# Fitting a minibinder to Vibrio ThiS, swap by swap

A lone phenylalanine stood out at this site on ThiS, a small sulfur carrier protein from Vibrio. It was the only aromatic residue in a patch of short strands and loops running out to a glycine-tipped tail.

The target sequence: MLITVSVNGVTQQIKSQSTLTSLQHEFDLPTVGCVFAINDQIIPKGLWKTQQLCEGDQISLFQAIAGG

The starting design, a 94-residue minibinder: SLVNKYLAEEAERFKKEYGAEDIDLTARLEEVKKGVYRIILSVGGEEYYLDEYFSESQALKLAINFLKTGYKYKMSPDELRAFLAEFGFKPINQ

The predicted pose of the binder on its target:
């Protein structure tokens, strides 16, 4: 069964038991130097592999940039 | 700066929105070089920095999300410090 979420404003259809970690794998997203929020709430890294995504979740991915 | 004034106003807005007037959490951005910013959060007057760098727009959005999370859950100072440490924030004066 598929659910609809957005990642940085771009709509995606994903499996209904997806997590942030499975999303990273499916869409080849960064696994280091990044932060996730769901519905404007920061998600601690320890929850990325266990918190299940829900229909309508608005996911923000924040990537650190090289430099500094 | 305009972005740091905006962040101060957003912290006040979240205080009122969530009824968390006793929480002292603010945010500012520091431009470390042109177009490259780091996030600094203040908990009870003690500043913490994230040793990661972002564009201005991403740093701003991320800072707002940290403020919103802290105020929405009415985090105590100890909870805020533990939350920030989980993401690698460090005290500025170390």
């Amino acid at each position: 069964m598929l659910i609809t979420v957005s990642v940085n404003g771009v709509t995606q259809q994903i499996k209904s038991q997806s997590t942030l970690t499975s999303l990273q794998h499916e869409f080849d997203l960064p696994t280091v130097g990044c932060v996730f929020a769901i519905n404007d709430q920061i998600i601690p890294k320890g929850l990325w592999k266990t918190q299940q995504l829900c229909e309508g979740d608005q996911i923000s991915l924040f990537q650190a940039i090289a430099g500094g | 700066s305009l972005v740091n004034k905006y962040l101060a106003e957003e912290a006040e807005r979240f205080k009122k929105e969530y009824g968390a007037e006793d929480i002292d959490l603010t945010a500012r951005l520091e431009e470390v070089k042109k177009g490259v910013y780091r996030i600094i959060l203040s908990v009870g007057g003690e500043e913490y920095y994230l040793d990661e760098y972002f564009s201005e727009s991403q740093a701003l959005k991320l800072a707002i999300n940290f403020l919103k999370t802290g105020y929405k859950y009415k985090m105590s100072p100890d909870e805020l410090r533990a939350f920030l440490a989980e993401f690698g924030f460090k005290p500025i004066n170390q």

At the start, the binder's second helix lay across the target's F62 and I42, its third helix reached P44, and a loop ran alongside the tail. Each variant was built on the best design so far, the current lead, and compared with it. All structures and effects on binding were computed, with predicted interfaces standing in for measurements.

## 1. Y53E

In the Y53E variant, the binder's predicted hold on the target was essentially unchanged. The binder's Y53, in the loop beside the tail, made a backbone-to-backbone hydrogen bond with the target's I65 and rested against G68. Glutamate lost the G68 contact but kept the bond, which needs no particular side chain. Elsewhere, the binder's F83 picked up the target's P44. The starting design stayed in front.

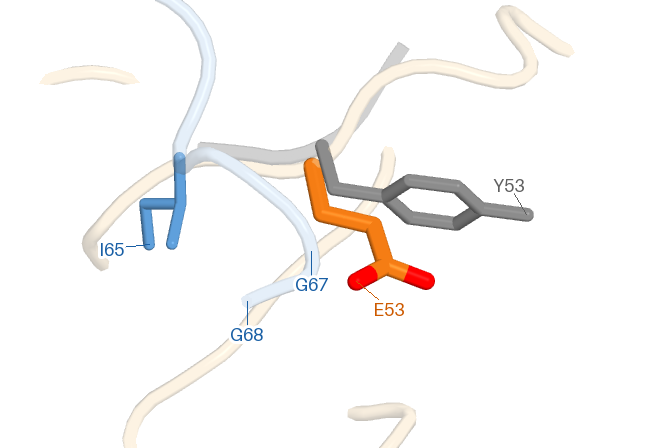
Y53E beside the target's I65, G67 and G68, with the old side chain in gray, the new one in orange and target residues in blue. In every panel, a dashed line is a polar contact in that particular model; a bond that most other predictions lack is treated as absent in the text.

## 2. Y53T

With Y53T in place, the target was predicted to be engaged about as well as by the current lead. Small, branched threonine also kept the backbone bond to the target's I65 while giving up G68. Two quite different replacements now suggested that this loop position contributed mainly through its backbone. The swap was not kept.

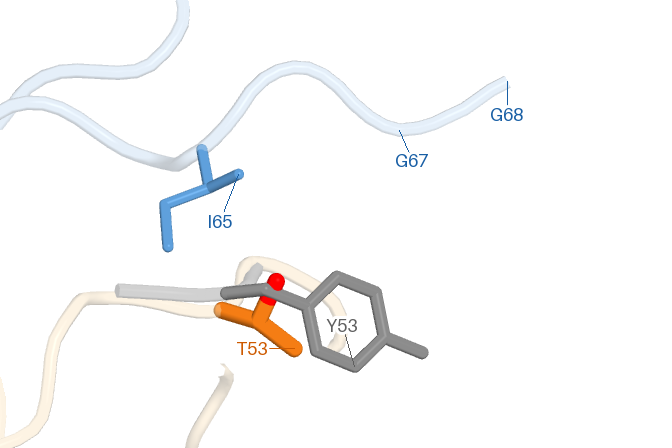
Y53T with the target's I65, G67 and G68.

## 3. K33S and Y53E

Taking on K33S and Y53E together brought no real change in predicted binding. The binder's K33, on its first strand, had only grazed the target's G67 and G68, and serine made no lasting contact. E53 behaved as before, and the binder's F83 again reached P44. The glycine tip, with no side chains to grip, apparently offered little. Neither swap was carried forward.

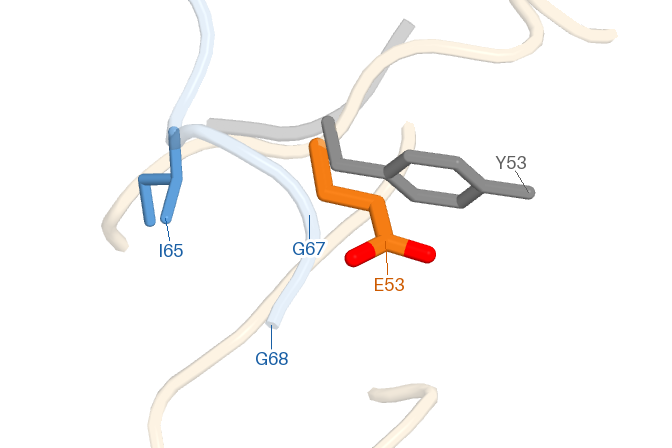
Y53E near the target's I65, G67 and G68.

## 4. Y73F

The Y73F variant had much the same modelled grip as the current lead. On the second helix, the binder's Y73 leaned against the target's Q41 and hydrogen-bonded to it. Removing the hydroxyl ended the bond but left the ring in contact. The bond seemed dispensable, perhaps because water could satisfy the glutamine equally well. Tyrosine stayed.

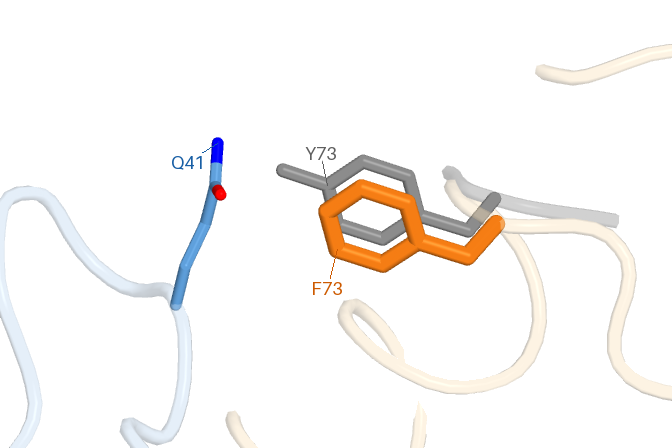
Y73F next to the target's Q41.

## 5. N65L

With N65L in place, predicted engagement of the target improved. The binder's N65, midway along the second helix, had touched the target's D40 and I42. Leucine kept both and added F62, although the binder's F83 slipped off I42. A nonpolar side chain probably suited the space between an isoleucine and an aromatic ring better than a polar amide did. This variant became the current lead.

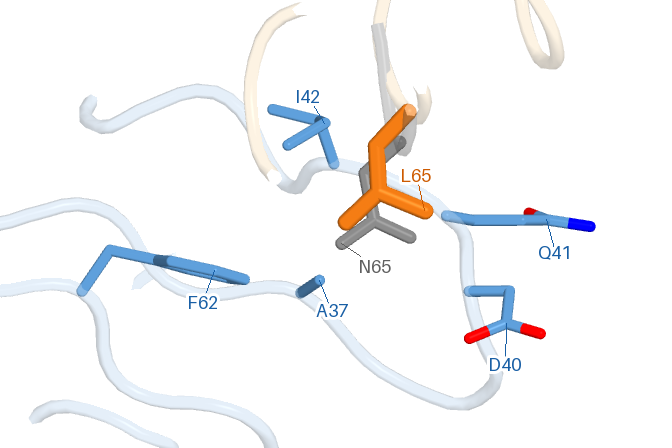
N65L among the target's A37, D40, Q41, I42 and F62.

## 6. G88E

Adding G88E produced a gain in computed binding. The binder's G88, in the loop after the third helix, had no consistent contact with the target, and glutamate only brushed the target's K45. Attraction between opposite charges may have helped, but no salt bridge appeared, and so faint a contact did not really explain the gain. G88E joined N65L in the current lead.

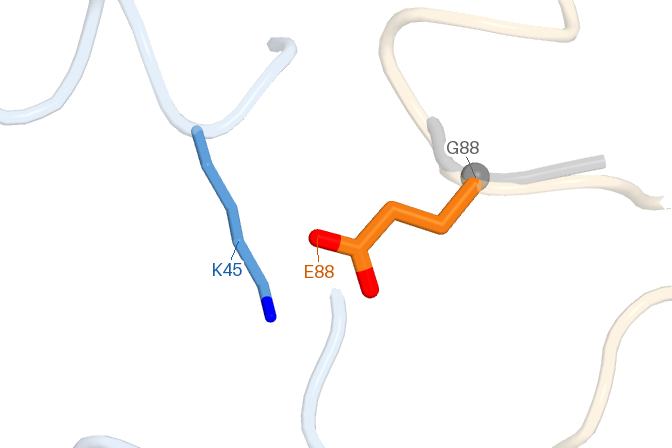
G88E and the target's K45.

## 7. F54L

In the F54L variant, the predicted hold was far weaker. From the loop beside the tail, the binder's F54 had nestled against the target's F62, Q63 and A64. Leucine lost F62 and merely skimmed Q63, A64 and I65. Being hydrophobic was evidently not enough here: a broad, flat ring was probably needed to cover this stretch and meet the target's own ring. Phenylalanine was retained.

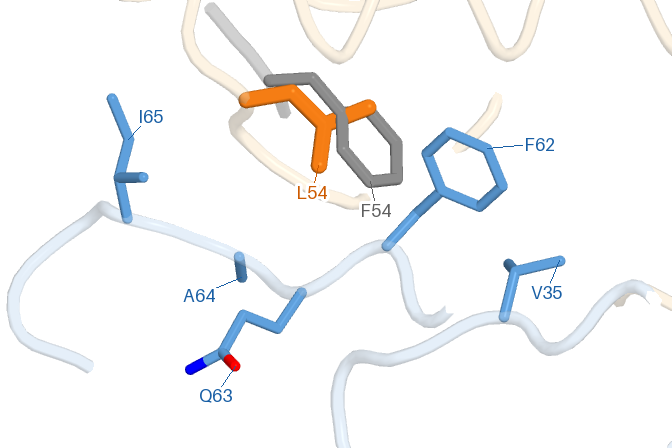
F54L with the target's V35, F62, Q63, A64 and I65.

## 8. E52L and T69R

With E52L and T69R in place, the target was predicted to be engaged far better than by the current lead. In the binder's loop, E52 had touched the target's A64, and leucine extended that contact to G33, a plausible match for a small nonpolar surface.

On the second helix, the binder's T69 had hydrogen-bonded to the target's I42 backbone in the starting design, but by now only grazed D40 and I42. Arginine, a long and flexible donor, restored a bond to that backbone. The swaps arrived together, so neither could claim the gain alone. Both were carried forward.

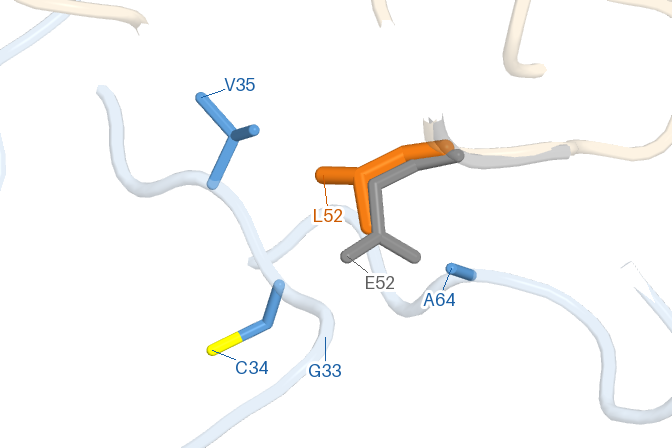
E52L against the target's G33, C34, V35 and A64.

## 9. Y73N

Introducing Y73N left computed binding about where it was. The shorter asparagine gave up the hydrogen bond to the target's Q41 and made no stable contact of its own, while the binder's Y53 drifted off G68. Together with Y73F, this suggested that neither the hydroxyl nor the ring mattered much at this spot on the second helix. The current lead stood.

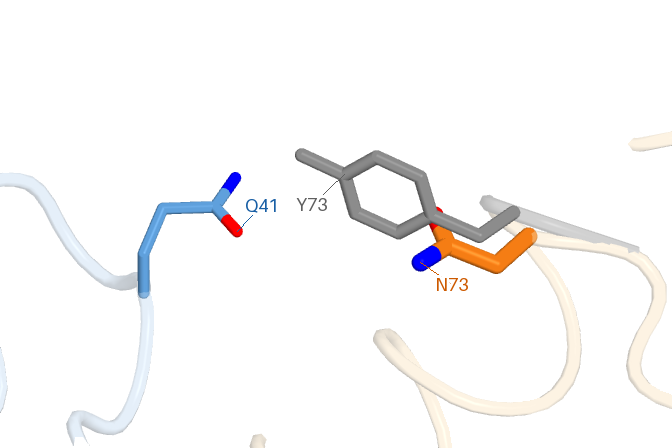
Y73N by the target's Q41.

## 10. L65V

The L65V variant was modelled as holding the target much more weakly. Where the binder's L65 had spanned the target's D40, I42 and F62, valine reached only I42. The binder's K61 also lost F62, and R69 lost its bond to the I42 backbone. Valine is shorter and branches close to the backbone, an awkward shape in a helix, so it may have unsettled its neighbours too. Leucine stayed.

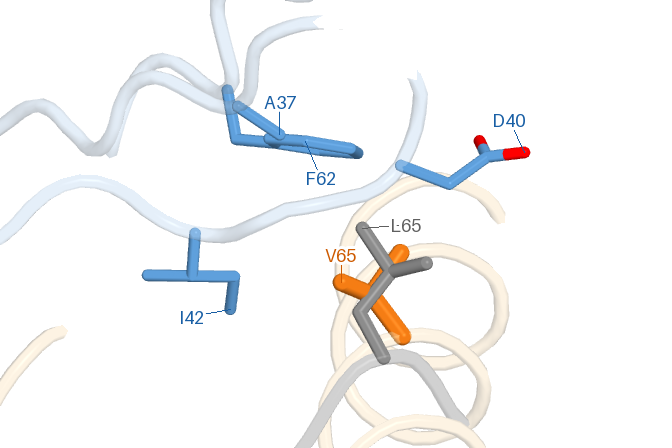
L65V amid the target's A37, D40, I42 and F62.

## 11. Y53E and R69T

With Y53E and R69T in place, predicted engagement fell below that of the current lead. The binder's E53 once more kept its backbone bond to I65 and lost G68. Threonine at 69 dropped the bond to the target's I42 backbone and only brushed D40, and the binder's F83, which had returned to I42, left it again. Since Y53E had been neutral earlier, losing arginine was the likelier cause, though it was not tested alone. Both swaps were discarded.

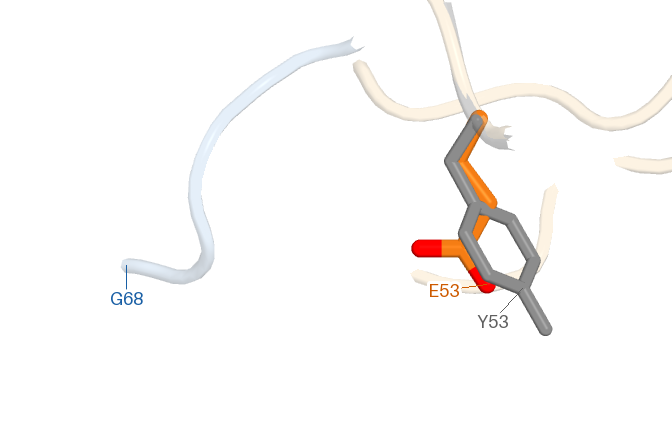
Y53E with the target's G68.

## 12. E86A

Taking on E86A made little difference to expected binding. The binder's E86, on the third helix, had rested against the target's P44, whereas alanine made only glancing contact with P44 and K45. The binder's Y53 also lost G68. A charged side chain lying against a proline apparently added little. The swap was not adopted.

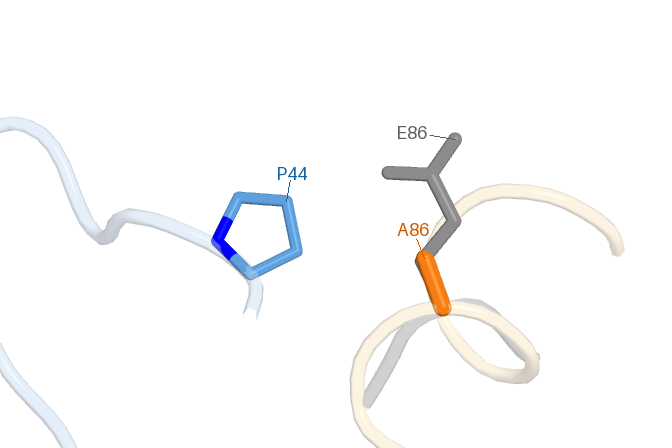
E86A next to the target's P44.

## 13. Q58G

In the Q58G variant, the predicted hold was drastically weaker. The binder's Q58, early in the second helix, had lain against the target's F62 in the current lead. With glycine, the complex could not be modelled reliably, so there were no trustworthy new contacts to compare. Glycine may have both uncovered the ring and loosened the helix, but that remained a guess. Glutamine stayed.

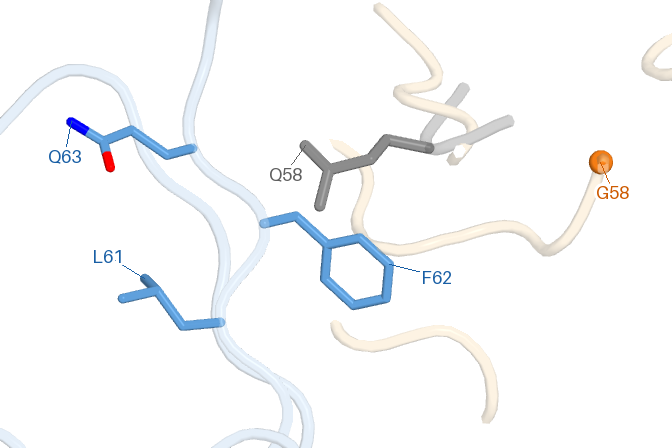
Q58G, with the variant overlaid on the earlier design's pose, near the target's L61, F62 and Q63.

## 14. R69L and F87K

With R69L and F87K in place, the target was predicted to be engaged far less well. Leucine at 69 touched the target's I42 but had no side-chain donor for its backbone. On the third helix, the binder's F87 had covered I42, I43 and P44, while lysine kept only I42, hydrogen-bonding to its backbone.

The binder's K68 gained a salt bridge to the target's D40, and its F83 lost I42. The new polar contacts apparently could not make up for the lost ring and arginine, though the blame could not be divided. Neither swap was kept.

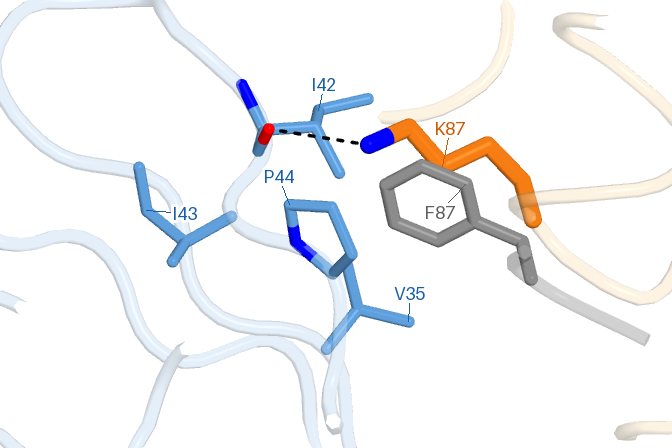
F87K with the target's V35, I42, I43 and P44.

## 15. K72R and Y73N

Adding K72R and Y73N caused no appreciable shift in computed binding. On the second helix, the binder's residue 72 only skimmed the target's Q41, whether lysine or arginine. N73 again lost the bond to Q41, and the binder's Y53 came off G68. This polar edge of the site again looked tolerant, and the current lead remained.

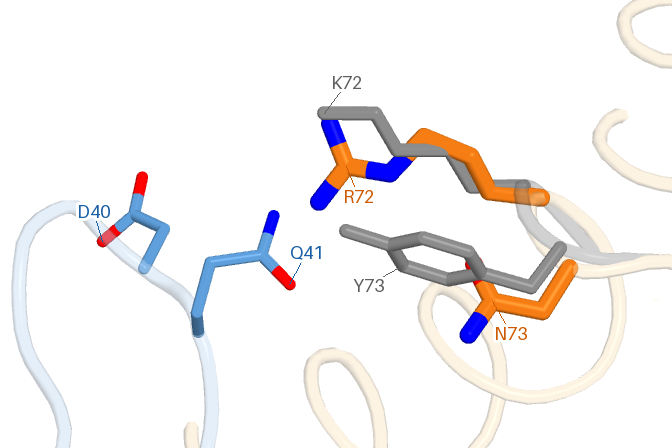
K72R and Y73N near the target's D40 and Q41.

## 16. L65A

In the L65A variant, the binder's modelled hold was weaker. Alanine lost the target's D40 and F62 and scarcely reached I42. The binder's Y53 also left G68, and Y73 lost its bond to Q41. The drop was milder than with valine, perhaps because alanine sits comfortably in a helix even when it leaves a gap. Leucine was retained.

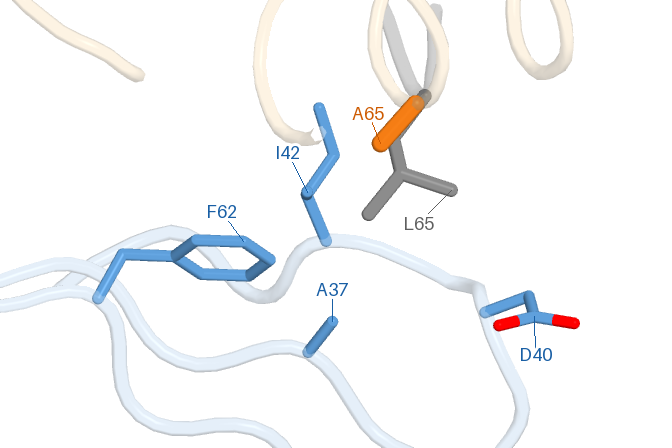
L65A among the target's A37, D40, I42 and F62.

## What the predictions favored

The best design came from variant 8 and carried E52L, N65L, T69R and G88E. Its interface was modelled with confidence, and it was predicted to bind far better than the starting design.

The final sequence: SLVNKYLAEEAERFKKEYGAEDIDLTARLEEVKKGVYRIILSVGGEEYYLDLYFSESQALKLAILFLKRGYKYKMSPDELRAFLAEFEFKPINQ

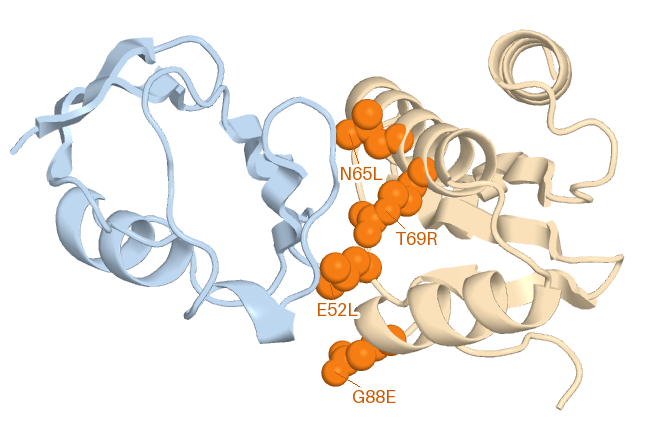
The whole final complex, with the target in pale blue, the binder in pale orange and side chains that differ from the start as orange spheres.

The predictions favored a binder that covered the target's F62 and I42. That meant an aromatic ring at binder position 54, a leucine at 65 long enough to span both residues, and a side chain such as glutamine at 58. Leucine at 52, a long hydrogen-bond donor at 69 and phenylalanine at 87 also looked useful, although each was changed only in pairs. Glutamate at 88 was favored for less clear reasons.

The binder's positions 33, 53, 72, 73 and 86 tolerated the swaps tried, with 53 keeping its backbone bond to the target's I65 throughout. The changes to avoid, by these predictions, were smaller side chains at 54 or 65, glycine at 58, and giving up R69 and F87 together.